# Mutating a minibinder against glycine cleavage system H protein

Target, glycine cleavage system H protein: MQEETLRYSEDHEWVNVENDIATIGVSQYAIDELGEIVFVELPQKDMKVTQKSEFGTIESVKTVSSIYTPVSGTIIDTNTALADQPDLVNSDPYNQGWIIKIQVENKEELDDLMTHEEYLLFLKTLVH

Starting minibinder: RYRGLSNREVLRLLRRNRRIQQRFQIYLRRWRRRQGGAREFAPEQDFFNVFDEFIEEFEAEEAQ

The predicted pose of the binder on its target:
Amino acid sequence: MQEETLRYSEDHEWVNVENDIATIGVSQYAIDELGEIVFVELPQKDMKVTQKSEFGTIESVKTVSSIYTPVSGTIIDTNTALADQPDLVNSDPYNQGWIIKIQVENKEELDDLMTHEEYLLFLKTLVH
Amino acid sequence: RYRGLSNREVLRLLRRNRRIQQRFQIYLRRWRRRQGGAREFAPEQDFFNVFDEFIEEFEAEEAQ
């Protein structure tokens, strides 16, 4: 997936939507801040989630962080490879490092997310 | 047996060995909670020092 075509949340999740299915992961910025990823806690399939709610955790050598869904819907897939290879999040965040897929409930929620250009500007406000 | 691993070797062990991975995850979360939670990032060396403590206990238990 190309970074320029994705939508981004303030919590540094990226979203790609195709055919009402959202693929979700964490941005390169978040991964650079977290460092080496050691554990990813995945949710159950068929779980219903609401925009901005926590669905899992990502744990690095430095800290543990919650992962929040940028869109509401039903989790239809999880990247089970991350149980054995959490470092895919580091090495390939926008492709093999995807975390969940959601059947989108409300497409209007995509309007709440930033474009790549808006996200880059947002990142500049976080210098501290 | 798992003593003296480099940081990279520790990460590799955690990826390969699900039992050690799961046991260490529990141990690490308890340690982090004692440090005041996830409010601040900890130095990376703390992670590897905690692993060294964990692995000594783990190996002692496995030897029984």

Every structure and binding effect described here is a computational prediction, not a measurement.

## Mutant 1

What does R29->Y do to the starting binder, the first template?

Result: A predicted loss. In the binder's second helix, R29 forms salt bridges with target E41 and E59. Neutral tyrosine cannot replace that charge pairing, which may explain why the mutant has no reliable placement.

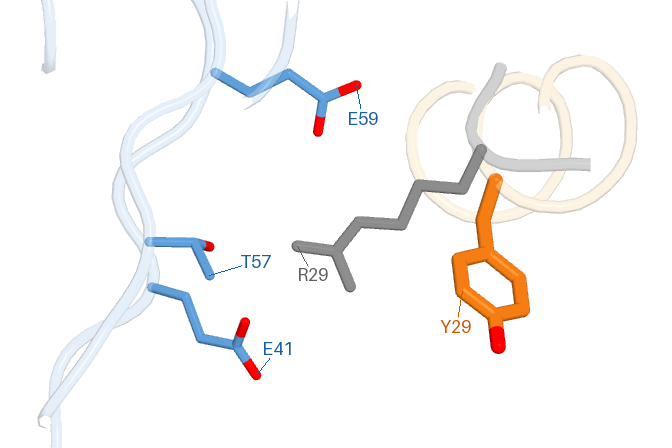
R29->Y overlaid on the template's pose near target E41, T57 and E59, with the old side chain gray, the new one orange and target residues blue. Only one of the repeated predictions is pictured each time, with dashes for its possible hydrogen bonds; the text counts only contacts that most of the models share.

## Mutant 2

How does Q25->A + A38->Y + A42->D fare?

Result: The combination is predicted to be damaging. In the template, Q25 rests against target F39, while in the binder's loop A38 has no lasting contact and A42 makes a backbone hydrogen bond with target K62. The mutant's placement is uncertain, and no single mutation can be blamed.

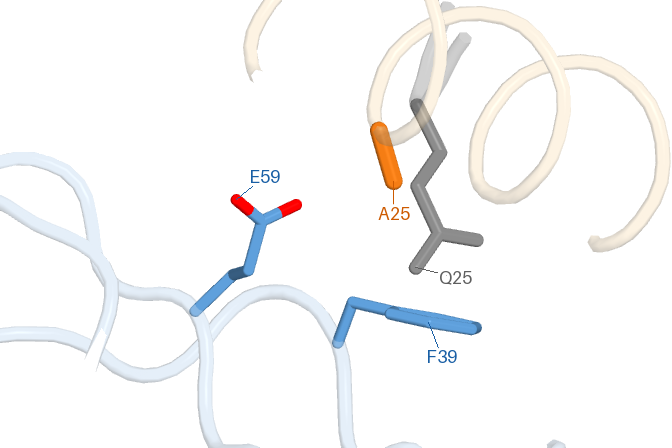
Q25->A with target F39 and E59.

## Mutant 3

What follows from Q25->I?

Result: A predicted gain makes this the new template. Isoleucine keeps the contact with target F39 and also reaches E59, its branched hydrocarbon probably suiting the aromatic ring better than a polar amide does. Binder R15 adds contacts with target I37 and P86, and R18 with A83, although some others disappear, including R15's salt bridge to target D87.

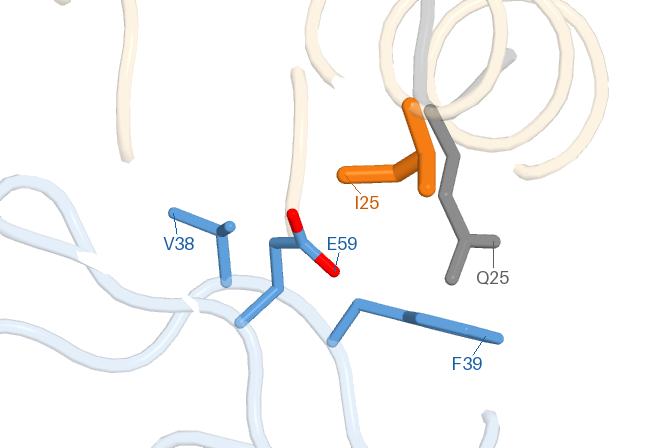
Q25->I with target V38, F39 and E59.

## Mutant 4

What is the effect of E40->K + P43->A in the binder's loop?

Result: A large loss is predicted, with no dependable pose. E40 hydrogen-bonds through its backbone to target T63, and P43 has no regular partner. Lysine retains that backbone, so the contacts alone do not explain the outcome.

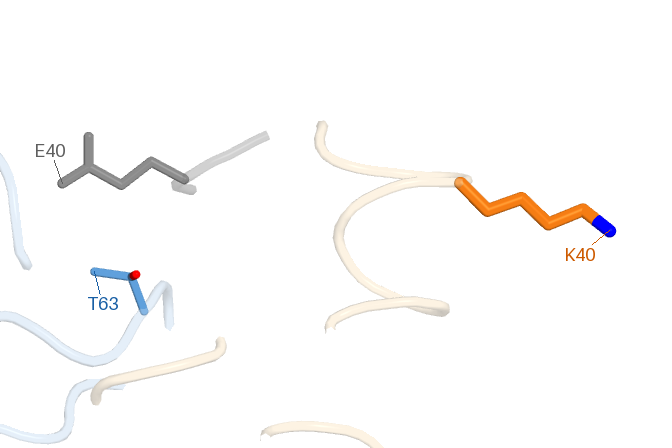
E40->K overlaid on the template's pose beside target T63.

## Mutant 5

How does Q21->R + A63->E compare with the template?

Result: The pair is predicted to be severely damaging. Q21, in the binder's second helix, hydrogen-bonds to the backbone of target V38 and lies against F39, whereas binder A63 has no steady contact. A longer arginine may fit poorly here, but the mutant's position is unresolved and neither mutation is tested alone.

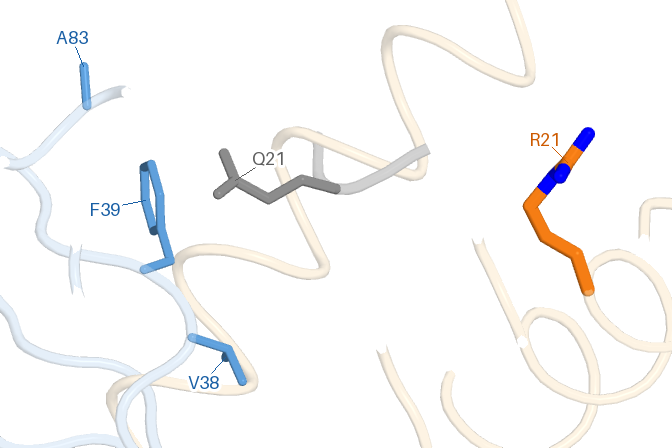
Q21->R overlaid on the template's pose near target V38, F39 and A83.

## Mutant 6

What happens with A42->E?

Result: This brings a predicted loss. The binder loop's backbone hydrogen bond from position 42 to target K62 disappears, as do binder F41's contact with K62 and R29's salt bridge to target E41. Glutamate can make the same backbone bonds as alanine, so its size or charge probably shifts the loop.

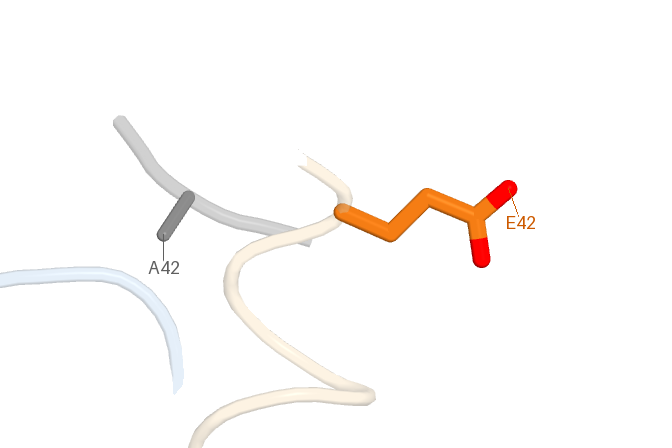
A42->E, with the old binder overlaid on the new pose and no target residue near enough to draw.

## Mutant 7

How does N7->P + E40->K + P43->A perform?

Result: Again the predicted loss is large, and the binder cannot be placed reliably. N7, in its first helix, has no persistent target contact. Proline there does not rescue the loop mutations of mutant 4.

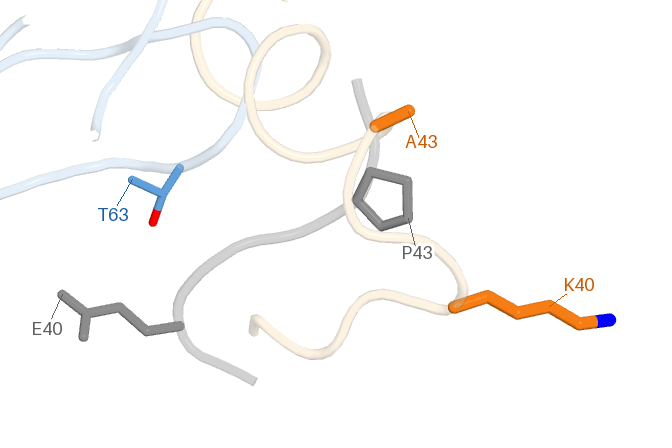
E40->K + P43->A overlaid on the template's pose beside target T63.

## Mutant 8

What about Q22->E + E40->K + P43->A?

Result: The trio is predicted to be highly advantageous and becomes the template. Binder K40 now lies against target T63, A43 has no steady partner, and E22 gives up glutamine's faint contact with target F39.

Only Q22->E separates this from mutant 4, so it makes the difference in this background, though target contacts do not show why. Glutamate might stabilize the binder's arginine-rich second helix or offset the added positive charge.

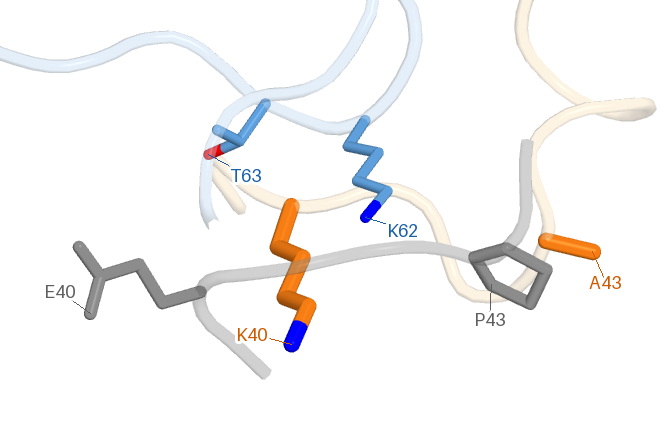
E40->K + P43->A with target K62 and T63.

## Mutant 9

What does R18->K do?

Result: A large predicted loss follows, although the charge is conserved. R18, in the binder's second helix, presses against target A83 and forms a salt bridge with D84, while lysine only grazes them. Arginine's reach and broad guanidinium group appear to matter.

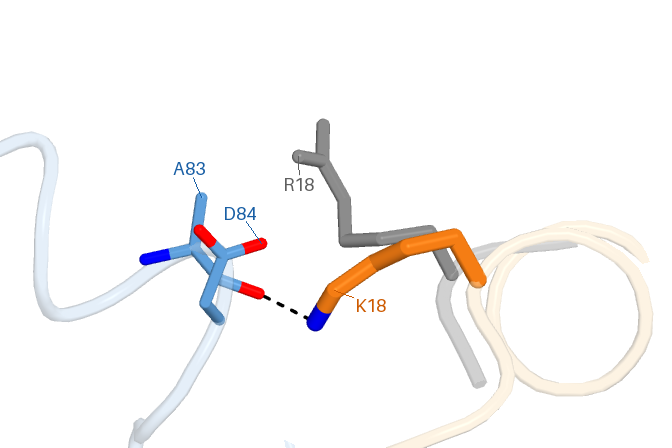
R18->K with target A83 and D84.

## Mutant 10

How does I25->L + W31->Y + K40->F fare?

Result: It is predicted to be very damaging. Binder L25 still meets target F39 and E59, F40 still meets T63, and position 31 remains without a steady partner. Elsewhere, binder R29 loses its salt bridges to target E41 and E59, and R15 its hydrogen bond to N90. These indirect changes may explain the outcome, but cannot be traced to one mutation.

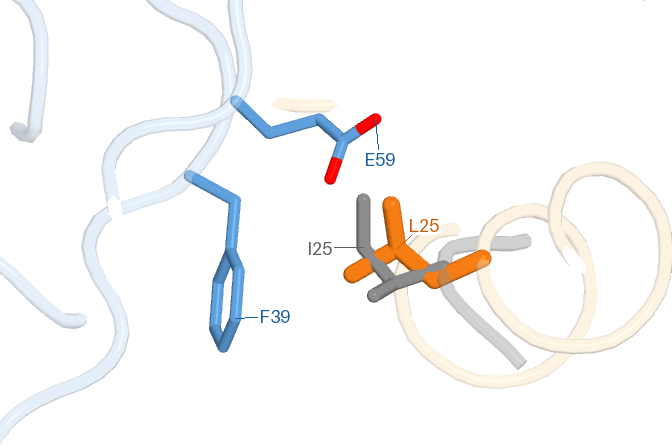
I25->L with target F39 and E59.

## Mutant 11

What is the effect of V50->I in the binder's third helix?

Result: The mutation is predicted to be tolerated, with essentially no change, and the template stays. Neither side chain holds a target contact. Binder F41 newly touches target V61, without evident benefit.

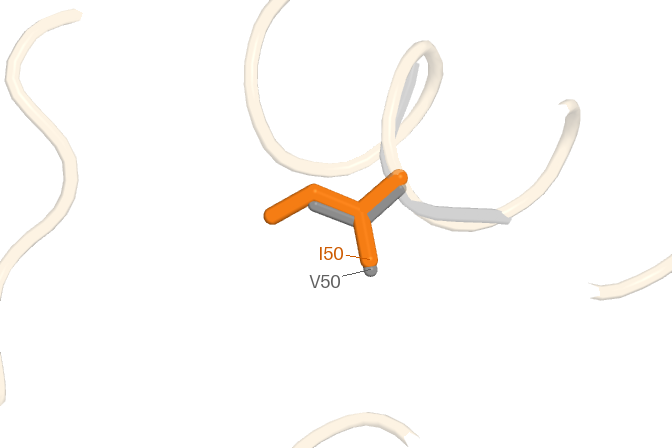
V50->I, with no target residue near enough to draw.

## Mutant 12

What follows from F48->L?

Result: The predicted loss is large, and no trustworthy pose emerges. F48, in the binder's third helix, sits against target V61. Leucine is hydrophobic too, so the size or flat shape of the ring is probably what counts.

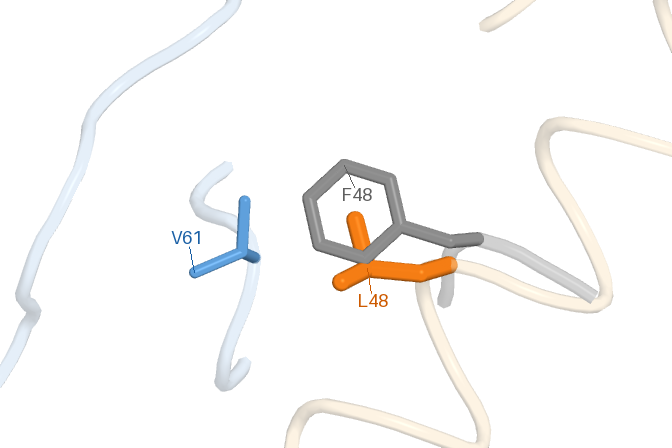
F48->L overlaid on the template's pose beside target V61.

## Mutant 13

How does L11->Y compare?

Result: Tyrosine is predicted to be strongly damaging. L11, in the binder's first helix, nestles against target E36 and V61. The mutant's placement is uncertain, but a bulkier ring with a polar tip may not fit that space.

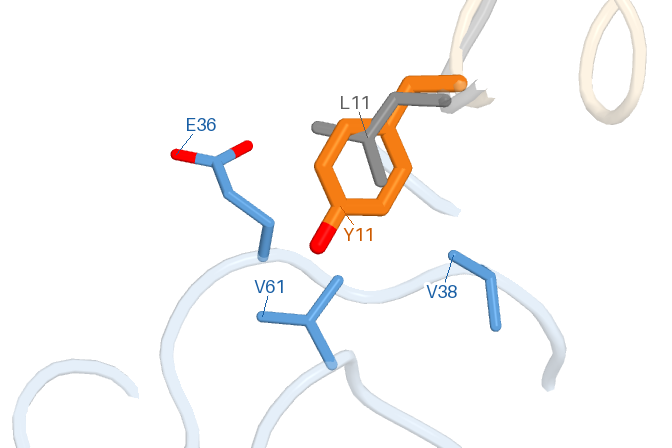
L11->Y overlaid on the template's pose near target E36, V38 and V61.

## Mutant 14

What happens with L11->W + L14->F + R32->F?

Result: A large predicted loss leaves the binder without a clear position. In the template, L11 contacts target E36 and V61, L14 contacts V38, and R32 pairs with E59 while resting on V64. Crowding at position 11 would agree with mutant 13, but the extra bulk at 14 or the missing charge at 32 could also contribute.

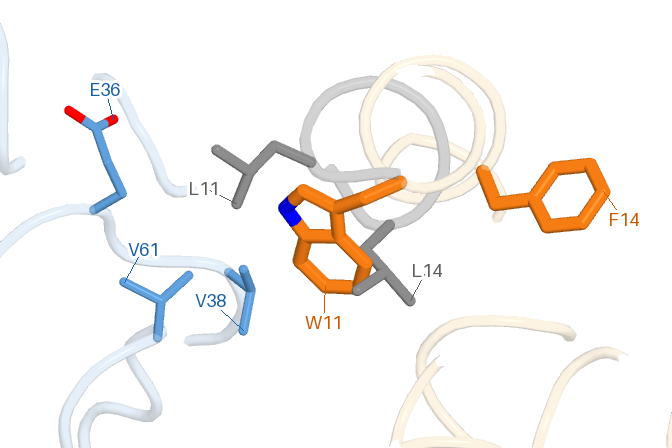
L11->W + L14->F overlaid on the template's pose near target E36, V38 and V61.

## Mutant 15

How does L14->V + R15->D + I25->V perform?

Result: The set is predicted to be severely damaging, with no reliable pose. Binder R15 forms a salt bridge with target E36, hydrogen-bonds to N90 and the I37 backbone, and lies against P86 and D87. Aspartate would likely be repelled by this acidic patch. The shorter valines may also loosen packing on target V38 and F39, so the blame cannot be apportioned.

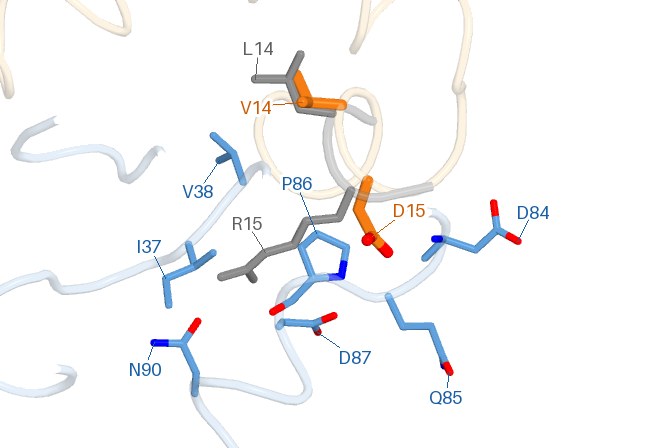
R15->D + L14->V overlaid on the template's pose near target I37, V38, D84, Q85, P86, D87 and N90.

## Mutant 16

What does L28->K + R39->Q do?

Result: The pair gives a large predicted loss and an uncertain placement. Binder L28 only brushes target E59, but R39 ties the binder's loop to a target strand, hydrogen-bonding with T63, V64 and S66 and lying against V64. Glutamine may be too short to keep the side-chain contacts, though lysine at 28 could also be responsible.

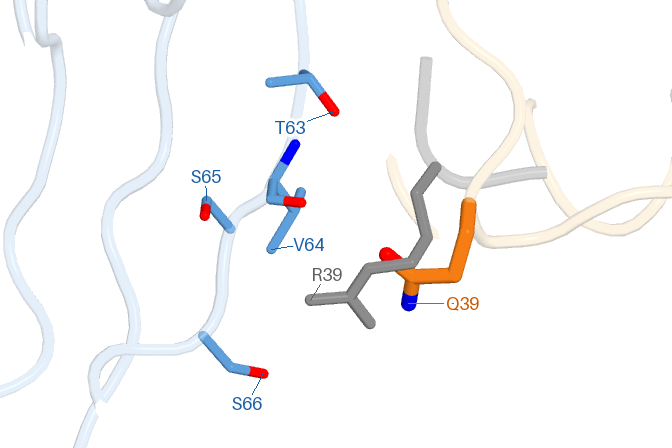
R39->Q with target T63, V64, S65 and S66.

## Mutant 17

What is the effect of A38->V + V50->I?

Result: This is a predicted gain, and the mutant becomes the template. Neither binder position contacts the target steadily, before or after. Binder F41 picks up target V61, as in mutant 11, and R29 loses its salt bridge to target E59. Since V50->I alone is neutral, A38->V appears responsible, perhaps with its help. The contacts do not explain the gain, although valine might stiffen the loop.

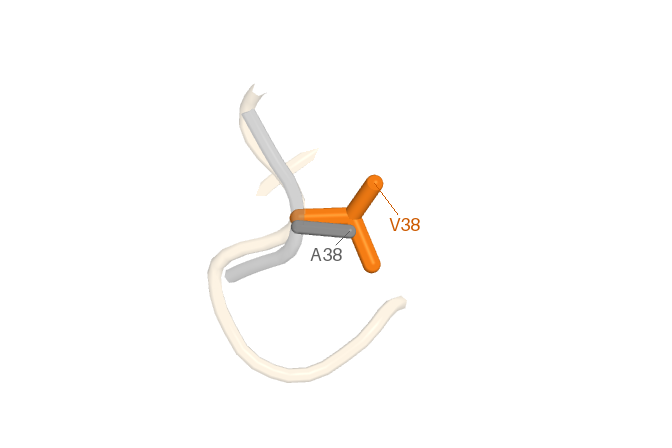
A38->V, with no target residue near enough to draw.

## What this target wants from a binder

Mutant 17 is the best design overall, carrying Q22->E + Q25->I + A38->V + E40->K + P43->A + V50->I. Its interface is modelled with confidence, and its predicted gain over the start is large.

Final sequence: RYRGLSNREVLRLLRRNRRIQERFIIYLRRWRRRQGGVRKFAAEQDFFNIFDEFIEEFEAEEAQ

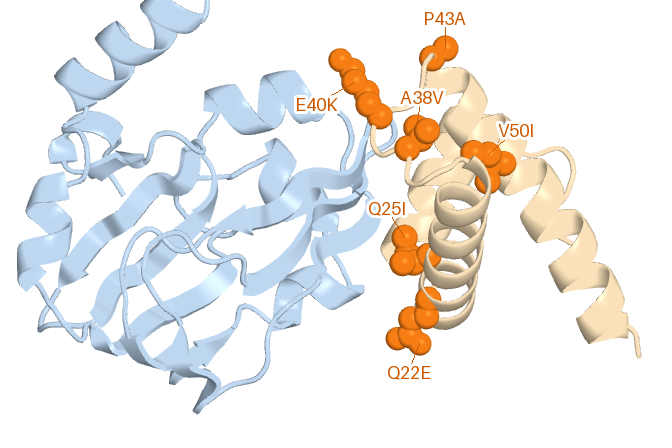
The whole final complex, with the target pale blue, the binder pale orange and side chains that differ from the start as orange spheres.

The predictions favor arginines facing the target's acidic residues: binder R15 at E36, R16 at D87, R18 at D84, R29 at E41 and R32 at E59. Single mutations support this at positions 18 and 29, while the others rest on modelled contacts and, for 15 and 32, combined mutants.

They also favor closely fitted hydrophobic side chains, with binder L11, L14, F47 and F48 covering target V38 and V61, and I25 on target F39. Polar Q21 bonds to the target's V38 backbone, while the binder's loop follows target V61 to S66 using R39, K40 and F41. Outside the contact surface, E22 and V38 of the binder are favored in the combinations tested.

The predictions argue against aromatic bulk at binder position 11, a smaller side chain at 48, glutamate at 42, tyrosine at 29 and even lysine at 18. They also disfavor E40->K + P43->A in the mutants lacking E22.